Mutating a minibinder against an archaeal DjlA domain protein

The target was an archaeal co-chaperone DjlA N-terminal domain-containing protein, possibly a single domain of it. Its binding site was largely helical, with a hydrophobic patch bordered by acidic side chains and loops.

Target sequence: MFPDSIQLLSENGRKRHANLLIIIAGADGELVREEIAAIESAMGLMMIHPNVRTELRSQFADPIDLDLLLKEMDAAELRLALKNGAIVAAVDGEYDNNEILLLKKIAATAGVSDARLKQLLNWVRNMWKLEAKGRQIVGSPMQGDDSQ

Starting binder sequence: SDDDEDEEKERRFVKAATKIFMIFFGGGWDADILRAFFRDVHRALAAGGGRAAAYKVRERYKPYAPSPEDAYNALEFAYNMYNKLNN

Predicted starting complex, target first:
Amino acid sequence: MFPDSIQLLSENGRKRHANLLIIIAGADGELVREEIAAIESAMGLMMIHPNVRTELRSQFADPIDLDLLLKEMDAAELRLALKNGAIVAAVDGEYDNNEILLLKKIAATAGVSDARLKQLLNWVRNMWKLEAKGRQIVGSPMQGDDSQ
Amino acid sequence: SDDDEDEEKERRFVKAATKIFMIFFGGGWDADILRAFFRDVHRALAAGGGRAAAYKVRERYKPYAPSPEDAYNALEFAYNMYNKLNN
């Protein structure tokens, strides 16, 4: 589970994780106001020190070099980022080219083969399809008031 | 007045919250349940119910979260996000 895995990371590991997640969040374009607020909230929940959070904010407009960041990350950090990146990238349907390129870089650095990455992406896509099918069959028990 | 503006505000909140929460904390949540959770938290806070109303939303969604700690984390995330947008 994500919050538990983040709690096992060192302070520097949490900083590197946050840096990578900011790059992933901005892969499809500029971050909007709501996304910045969400990232701020996530950094607080990750227990990132206030001074480190100030440093990370400079990346909203001027992201750190991805290759340099990946070089410093250990395998656990990279596997966490790869799984999360794949899940998020598929939420809106298809993977776009920038997201695929990012995920390939992370996978190569983590020692995850292209074949295994393809398996992960297909697994995530199928997971979303199965969830959508379940909703069609019975309806979501937690659907909010869409009736207006 | 502007039901469309309120609905769009909610949609933007839910879209960003779901995207960023999945990036930072991923795994385990059914995405539609997570979206519904963030929508209901936003509605409770926008109506002026405060932290107590948000806690009630969390209790309703607890059985559908990957764990009780995941429900707590998602609530804290959404509450802090809302406050940063509306301070």
């Amino acid at each position: 589970m994500f919050p538990d895995s983040i709690q096992l990371l060192s302070e520097n590991g949490r900083k590197r994780h946050a840096n990578l997640l900011i790059i992933i969040a901005g892969a499809d374009g500029e971050l909007v106001r709501e996304e910045i607020a969400a990232i701020e909230s996530a950094m607080g929940l990750m227990m990132i020190h206030p001074n480190v959070r100030t440093e990370l904010r400079s990346q909203f407009a001027d992201p750190i070099d991805l290759d340099l960041l990946l070089k410093e990350m250990d395998a656990a950090e990279l596997r966490l980022a790869l799984k999360n990146g794949a899940i998020v990238a598929a939420v809106d349907g298809e993977y776009d080219n920038n997201e695929i390129l990012l995920l390939k870089k992370i996978a190569a650095t983590a020692g995850v083969s292209d074949a295994r990455l393809k398996q992960l992406l297909n697994w995530v896509r199928n997971m979303w399809k199965l969830e959508a099918k379940g909703r069609q069959i019975v309806g979501s028990p937690m659907q909010g008031d869409d009736s207006q | 007045s502007d039901d469309d503006e309120d609905e769009e505000k909610e949609r933007r909140f839910v879209k960003a919250a779901t995207k960023i929460f999945m990036i930072f904390f991923g795994g385990g949540w059914d995405a539609d349940i997570l979206r519904a959770f963030f929508r209901d938290v936003h509605r409770a806070l926008a109506a002026g119910g405060g932290r107590a109303a948000a806690y009630k939303v969390r209790e309703r969604y607890k059985p559908y979260a990957p764990s009780p700690e995941d429900a707590y984390n998602a609530l804290e995330f959404a509450y802090n996000m809302y406050n940063k947008l509306n301070n």

The binder had 87 residues. Its first helix laid Ile20, Ile23, Phe24 and Phe25 against a patch that included target Leu21, Ile39, Ala42 and Met46, while its fourth helix ran along target residues 33 to 42. All structures and outcomes were computed rather than measured, with each mutation judged from the predicted interface. Each step mutated the reference, meaning the best binder so far, and was compared with it.

1. Glu7Asp, Met22Ile and Tyr61Arg together made a far poorer predicted binder. Of the original residues, only Met22 had steadily touched the target, at Val88 and Trp128. The variant could not be placed reliably, so the loss could not be traced to any one mutation.

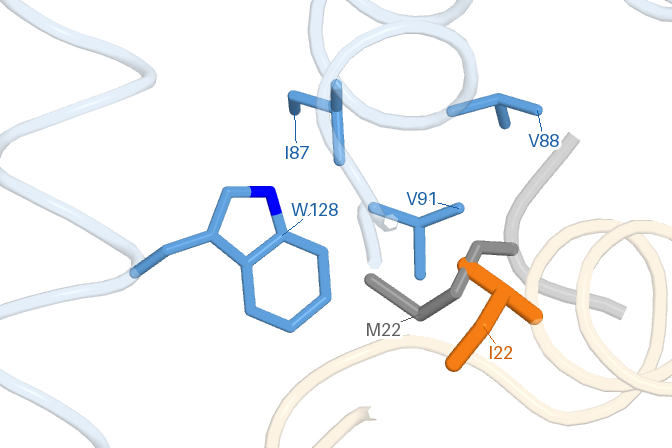
Met22Ile near target Val88 and Trp128, with the old side chain gray, the new one orange and target residues blue. The close-ups each come from a single predicted structure, whose polar contacts are dashed; a bond that most other predictions lack is treated as absent in the text.

2. Met22Tyr was computed to be neutral and was not kept. The aromatic ring, on the first helix, still lay against target Trp128 but lost Val88, suggesting that methionine's exact fit was dispensable.

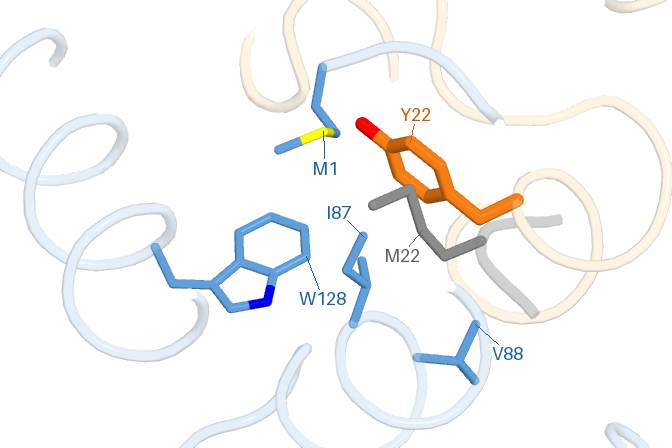
Met22Tyr beside target Ile87, Val88 and Trp128.

3. Phe13Arg was computed to be unfavorable. This first-helix phenylalanine had only grazed target Glu34. Arginine packed against that glutamate but also brought its positive charge near target Arg33, and repulsion may have outweighed the closer contact.

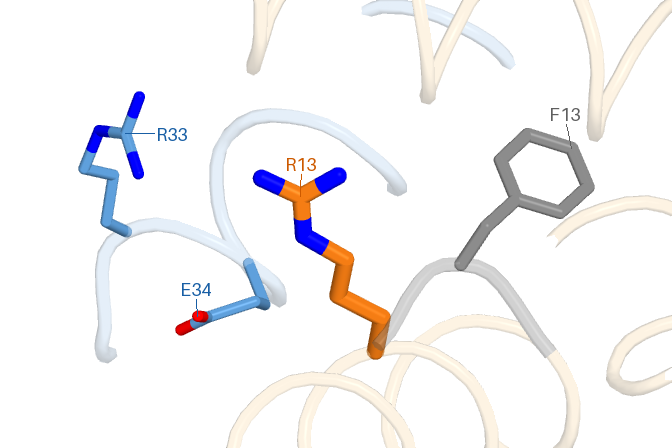
Phe13Arg with target Arg33 and Glu34.

4. Phe24Ile gave a poorer predicted binder. Isoleucine retained target Leu21, Ala42 and Met46 but no longer reached Ile39, and binder Ile20 and Ile23 also lost contacts. In this pose, the smaller, branched side chain probably filled the hydrophobic patch less well.

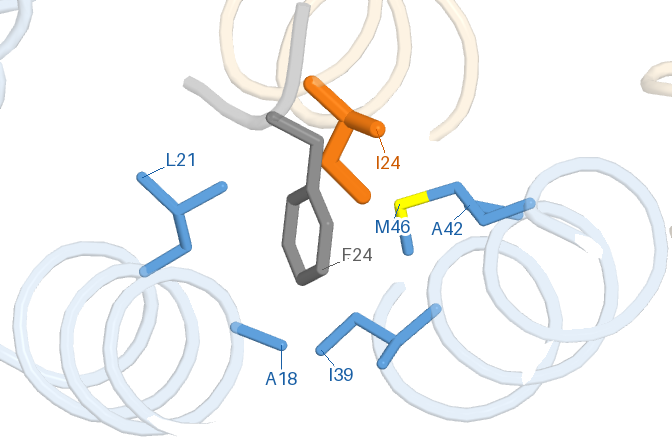
Phe24Ile among target Leu21, Ile39, Ala42 and Met46.

5. Arg39Lys left predicted binding about the same, and the reference stood. Arginine in the second helix had formed a salt bridge with target Asp146, whereas the shorter lysine found no lasting partner. That bridge apparently contributed little.

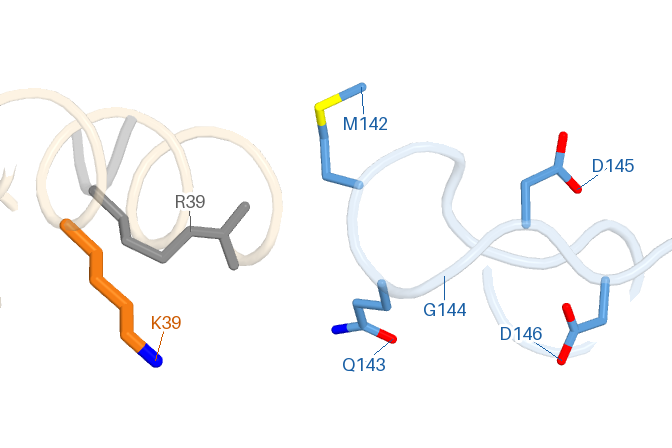
Arg39Lys beside the target loop from Met142 to Asp146.

6. The combination of Met22Ile, Met81Arg and Leu85Met was computed to be strongly unfavorable. In the fourth helix, Met81 had rested on target Glu34, Ala37 and Ala38, and Leu85 on target Arg33, Glu34 and Ala37. No dependable pose emerged for the variant. Met22Ile, shared with step 1, was a suspect because β-branched residues suit helices less well than methionine, but it was never tested alone.

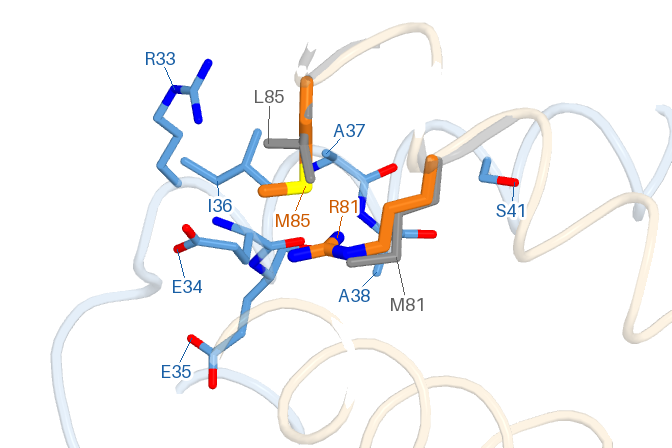
Met81Arg and Leu85Met, laid onto the earlier design's pose, near target Arg33, Glu34, Ala37 and Ala38.

7. Met22Glu produced neither a better nor a poorer predicted binder and was set aside. Glutamate touched target Val91 in place of Val88 and Trp128. With both an acid and an aromatic ring tolerated, this position did not appear to require methionine's hydrophobic contacts.

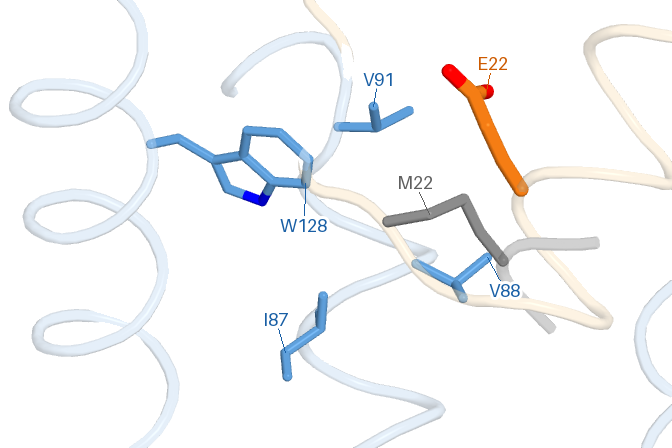
Met22Glu with target Val88, Val91 and Trp128.

8. Asn80Tyr, in the fourth helix, was computed to be unfavorable. Both side chains met target Ser41, but the binder shifted, perhaps to accommodate the ring. Binder Lys84 gained a salt bridge to target Glu40 while approaching the like charge of target Arg57, and binder Lys19 lost its bridge to target Asp28.

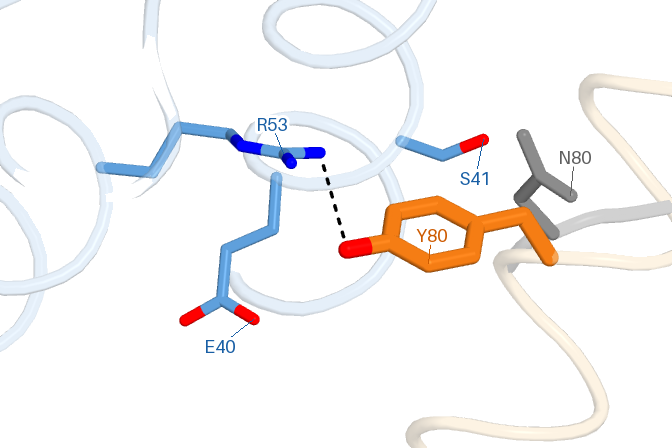
Asn80Tyr near target Glu40, Ser41 and Arg53.

9. Asp32Glu, Met81Ala and Lys84Ile were jointly computed to be neutral, so the starting design remained the reference. Binder Glu32 gained a salt bridge to target Arg135. Alanine gave up most of Met81's packing, while Ile84 added target Ala37 and Ser41 to the Glu40 that lysine had touched. Gains and losses may have cancelled.

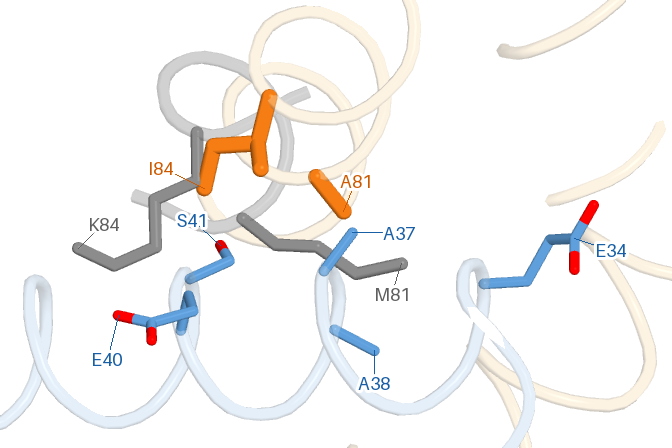
Met81Ala and Lys84Ile facing target Ala37, Ala38, Glu40 and Ser41.

10. Tyr64Trp made no appreciable difference to predicted binding and was dropped. From the third helix, either ring lay against target Pro141, and the larger one found no additional partner.

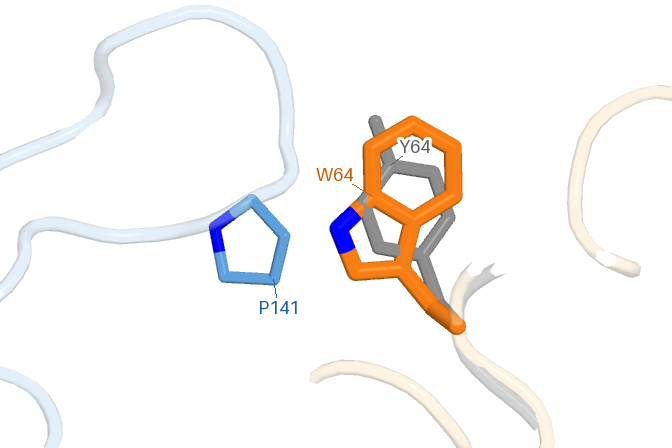
Tyr64Trp at target Pro141, with the old binder laid onto the new pose.

11. Asp70Tyr, Met81Ala and Lys84Ile yielded a better predicted binder, which became the reference. Ala81 again made only glancing contact, and Ile84 covered target Ala37 and Glu40, plausibly suiting the small nonpolar alanine. Binder Arg35 gained a hydrogen bond to the backbone of target Val91, as it had in step 9. This variant differed from that one in having Tyr70 and retaining Asp32. Binder Asp70 had only brushed target Met1 and tyrosine made no stable contact, so the contacts did not explain the gain.

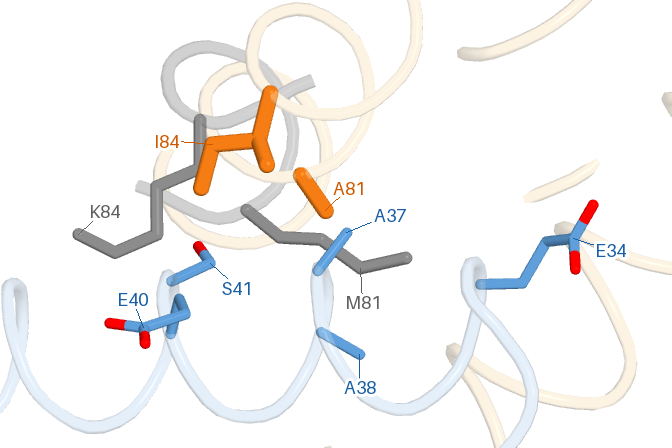
Met81Ala and Lys84Ile with target Glu34, Ala37, Ala38 and Glu40.

12. Tyr64Trp, repeated on the new reference, was computed to be neutral and was not adopted. Tyrosine had touched target Pro141 and Met142, while tryptophan spread across target Arg135 and Val138 through Pro141. Binder Phe24 meanwhile lost target Ile39 and Ile48, possibly offsetting the broader contact.

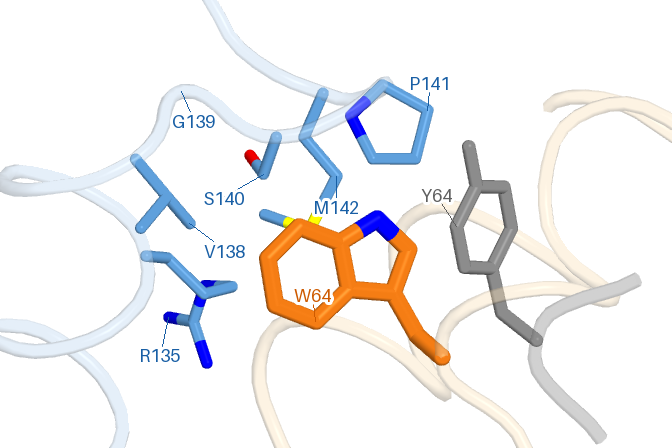
Tyr64Trp alongside target Arg135 and Val138 through Met142.

13. Asp30Pro was computed to be favorable and was carried forward. The aspartate, in a binder loop, had formed a salt bridge with target Arg135 but sat close to the negative charge of target Glu131. Proline kept the packing on Glu131 without the repulsion and may also have stiffened the loop. Binder Thr18 and Ala31 both gained contact with target Val91.

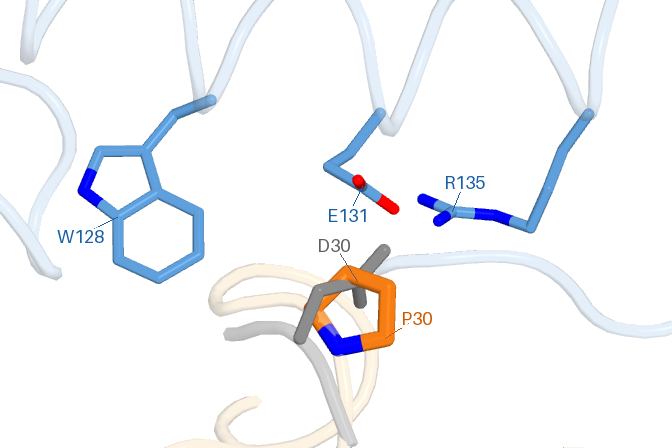
Asp30Pro near target Trp128, Glu131 and Arg135.

14. With Arg35Lys, the design was a poorer predicted binder. This second-helix arginine had packed against target Val91, Asp92 and Asp145 and formed a salt bridge with the last. Lysine preserved only the hydrogen bond to the Val91 backbone, suggesting that the reach and breadth of the guanidinium group mattered beyond its charge.

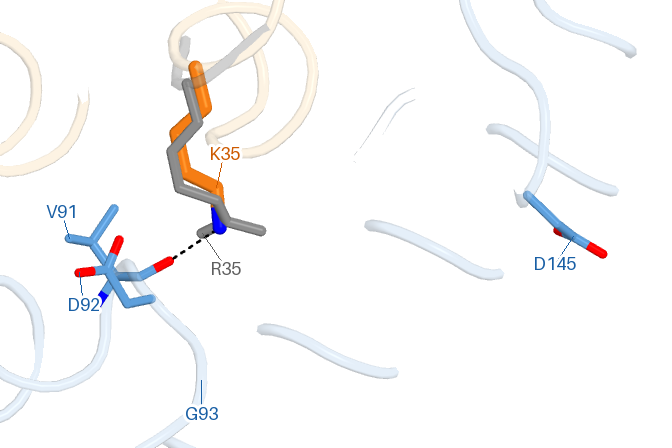
Arg35Lys with target Val91, Asp92 and Asp145.

15. Phe24Ile was computed to be neutral on this reference, and phenylalanine stayed. The binder moved, and isoleucine kept target Ala42 and Met46 while trading Ile22 and Ile48 for Ile6 and Leu21. Its backbone also hydrogen-bonded to target Asn84. The rearrangement may have compensated for the smaller side chain in a way that was absent in step 4.

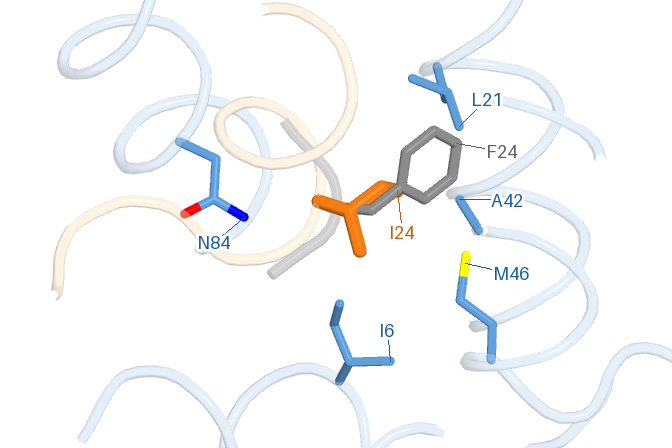
Phe24Ile among target Ile6, Leu21, Ala42, Met46 and Asn84, with the old binder laid onto the new pose.

16. A far poorer predicted binder resulted from Thr18Ile, Phe24Val and Tyr64Thr. In a shifted pose, Ile18 still met target Val91, but Val24 lost target Ile22 and Ile48, and Thr64 scarcely reached target Met142. Removing both aromatic rings probably thinned the packing, although the individual effects could not be separated.

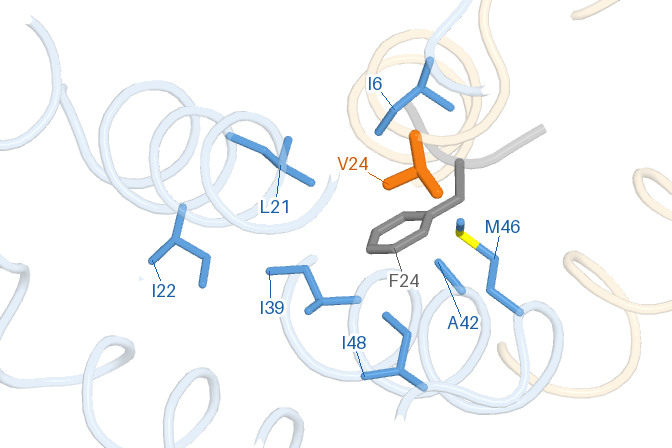
Phe24Val among target Ile22, Ala42, Met46 and Ile48.

17. Ala36Glu was computed to be unfavorable. The second-helix alanine had nestled against target Gly144 and Asp145, and glutamate replaced those contacts with a hydrogen bond to target Ser140. A longer, negatively charged side chain probably fitted poorly so close to an acidic loop.

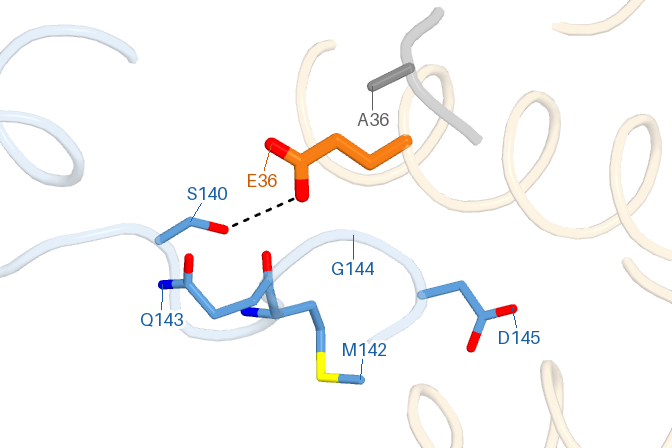
Ala36Glu beside target Ser140, Gly144 and Asp145.

18. Ala16Met made a far better predicted binder and became the reference. Methionine, in the first helix, kept alanine's contacts with target Glu34 and Glu35 and extended to target Leu31. Binder Arg12 and Lys15 also closed onto that leucine, and Arg12 hydrogen-bonded to the backbone of target Glu30. The long, flexible, nonpolar side chain appeared to draw this target loop into the interface.

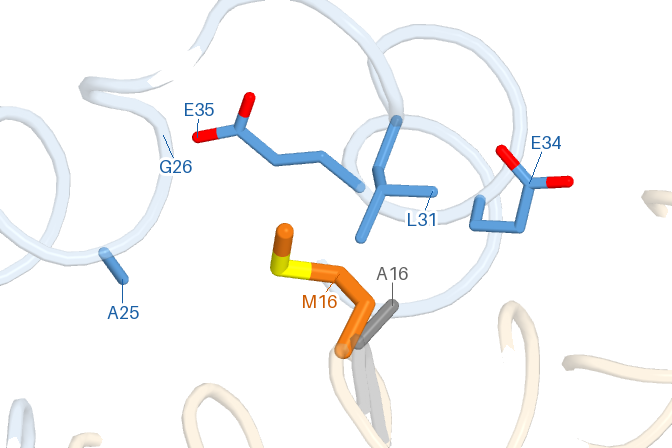
Ala16Met with target Leu31, Glu34 and Glu35.

19. Together, Ile20Val, Pro30Leu and Glu76Gln were computed to be strongly unfavorable and were discarded. Val20 still touched target Ala38 and Ile39, and Gln76 target Leu45, while Leu30 kept target Glu131 but lost Arg135. Binder Arg12, Lys15 and Met16 all parted from target Leu31. That loss may have accounted for the decline, but no single mutation could be blamed.

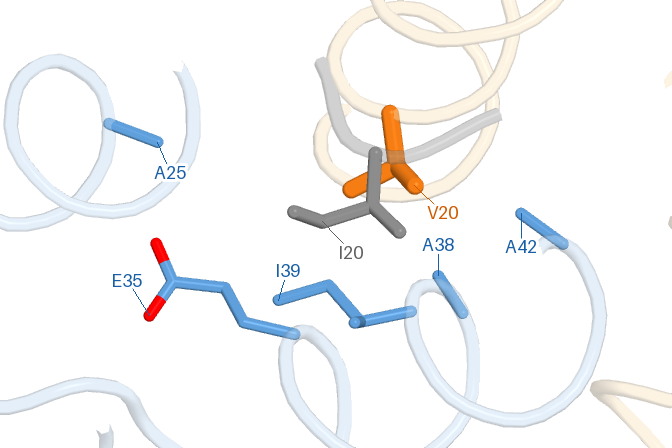
Ile20Val near target Glu35, Ala38 and Ile39.

The best design overall came from step 18. It carried Ala16Met, Asp30Pro, Asp70Tyr, Met81Ala and Lys84Ile, and was a far better predicted binder than the start, with a confidently modelled interface.

Final binder sequence: SDDDEDEEKERRFVKMATKIFMIFFGGGWPADILRAFFRDVHRALAAGGGRAAAYKVRERYKPYAPSPEYAYNALEFAYNAYNILNN

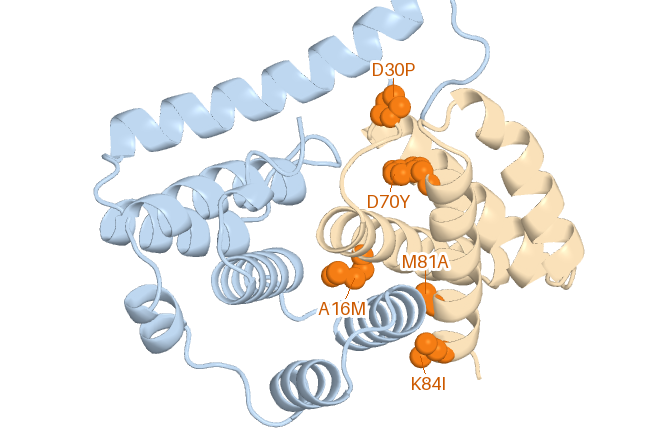
The final complex, with the target pale blue, the binder pale orange and side chains that differ from the start as orange spheres.

Against this target, the predictions favored a hydrophobic face on the binder's first helix, with Ile20, Ile23, Phe24 and Phe25 covering the patch around target Leu21, Ile39, Ala42 and Met46. The largest gain came from extending that face with methionine at binder position 16, within reach of target Leu31. They also favored uncharged proline at position 30 beside target Glu131, arginine at 35 against target Val91 and Asp92, and a small residue at 36 beside target Gly144. On the fourth helix, binder Phe77, Ile84 and Leu85 supplied nonpolar packing around target Ala37, Ala38 and Ser41, although none was tested alone.

The predictions disfavored arginine at binder position 13 near target Arg33, acids at 30 and 36, and bulky tyrosine at 80. Shrinking binder Phe24 was neutral at best, and both combinations containing Met22Ile fared badly. Tyrosine or glutamate at 22, lysine at 39 and tryptophan at 64 were tolerated but brought no predicted benefit.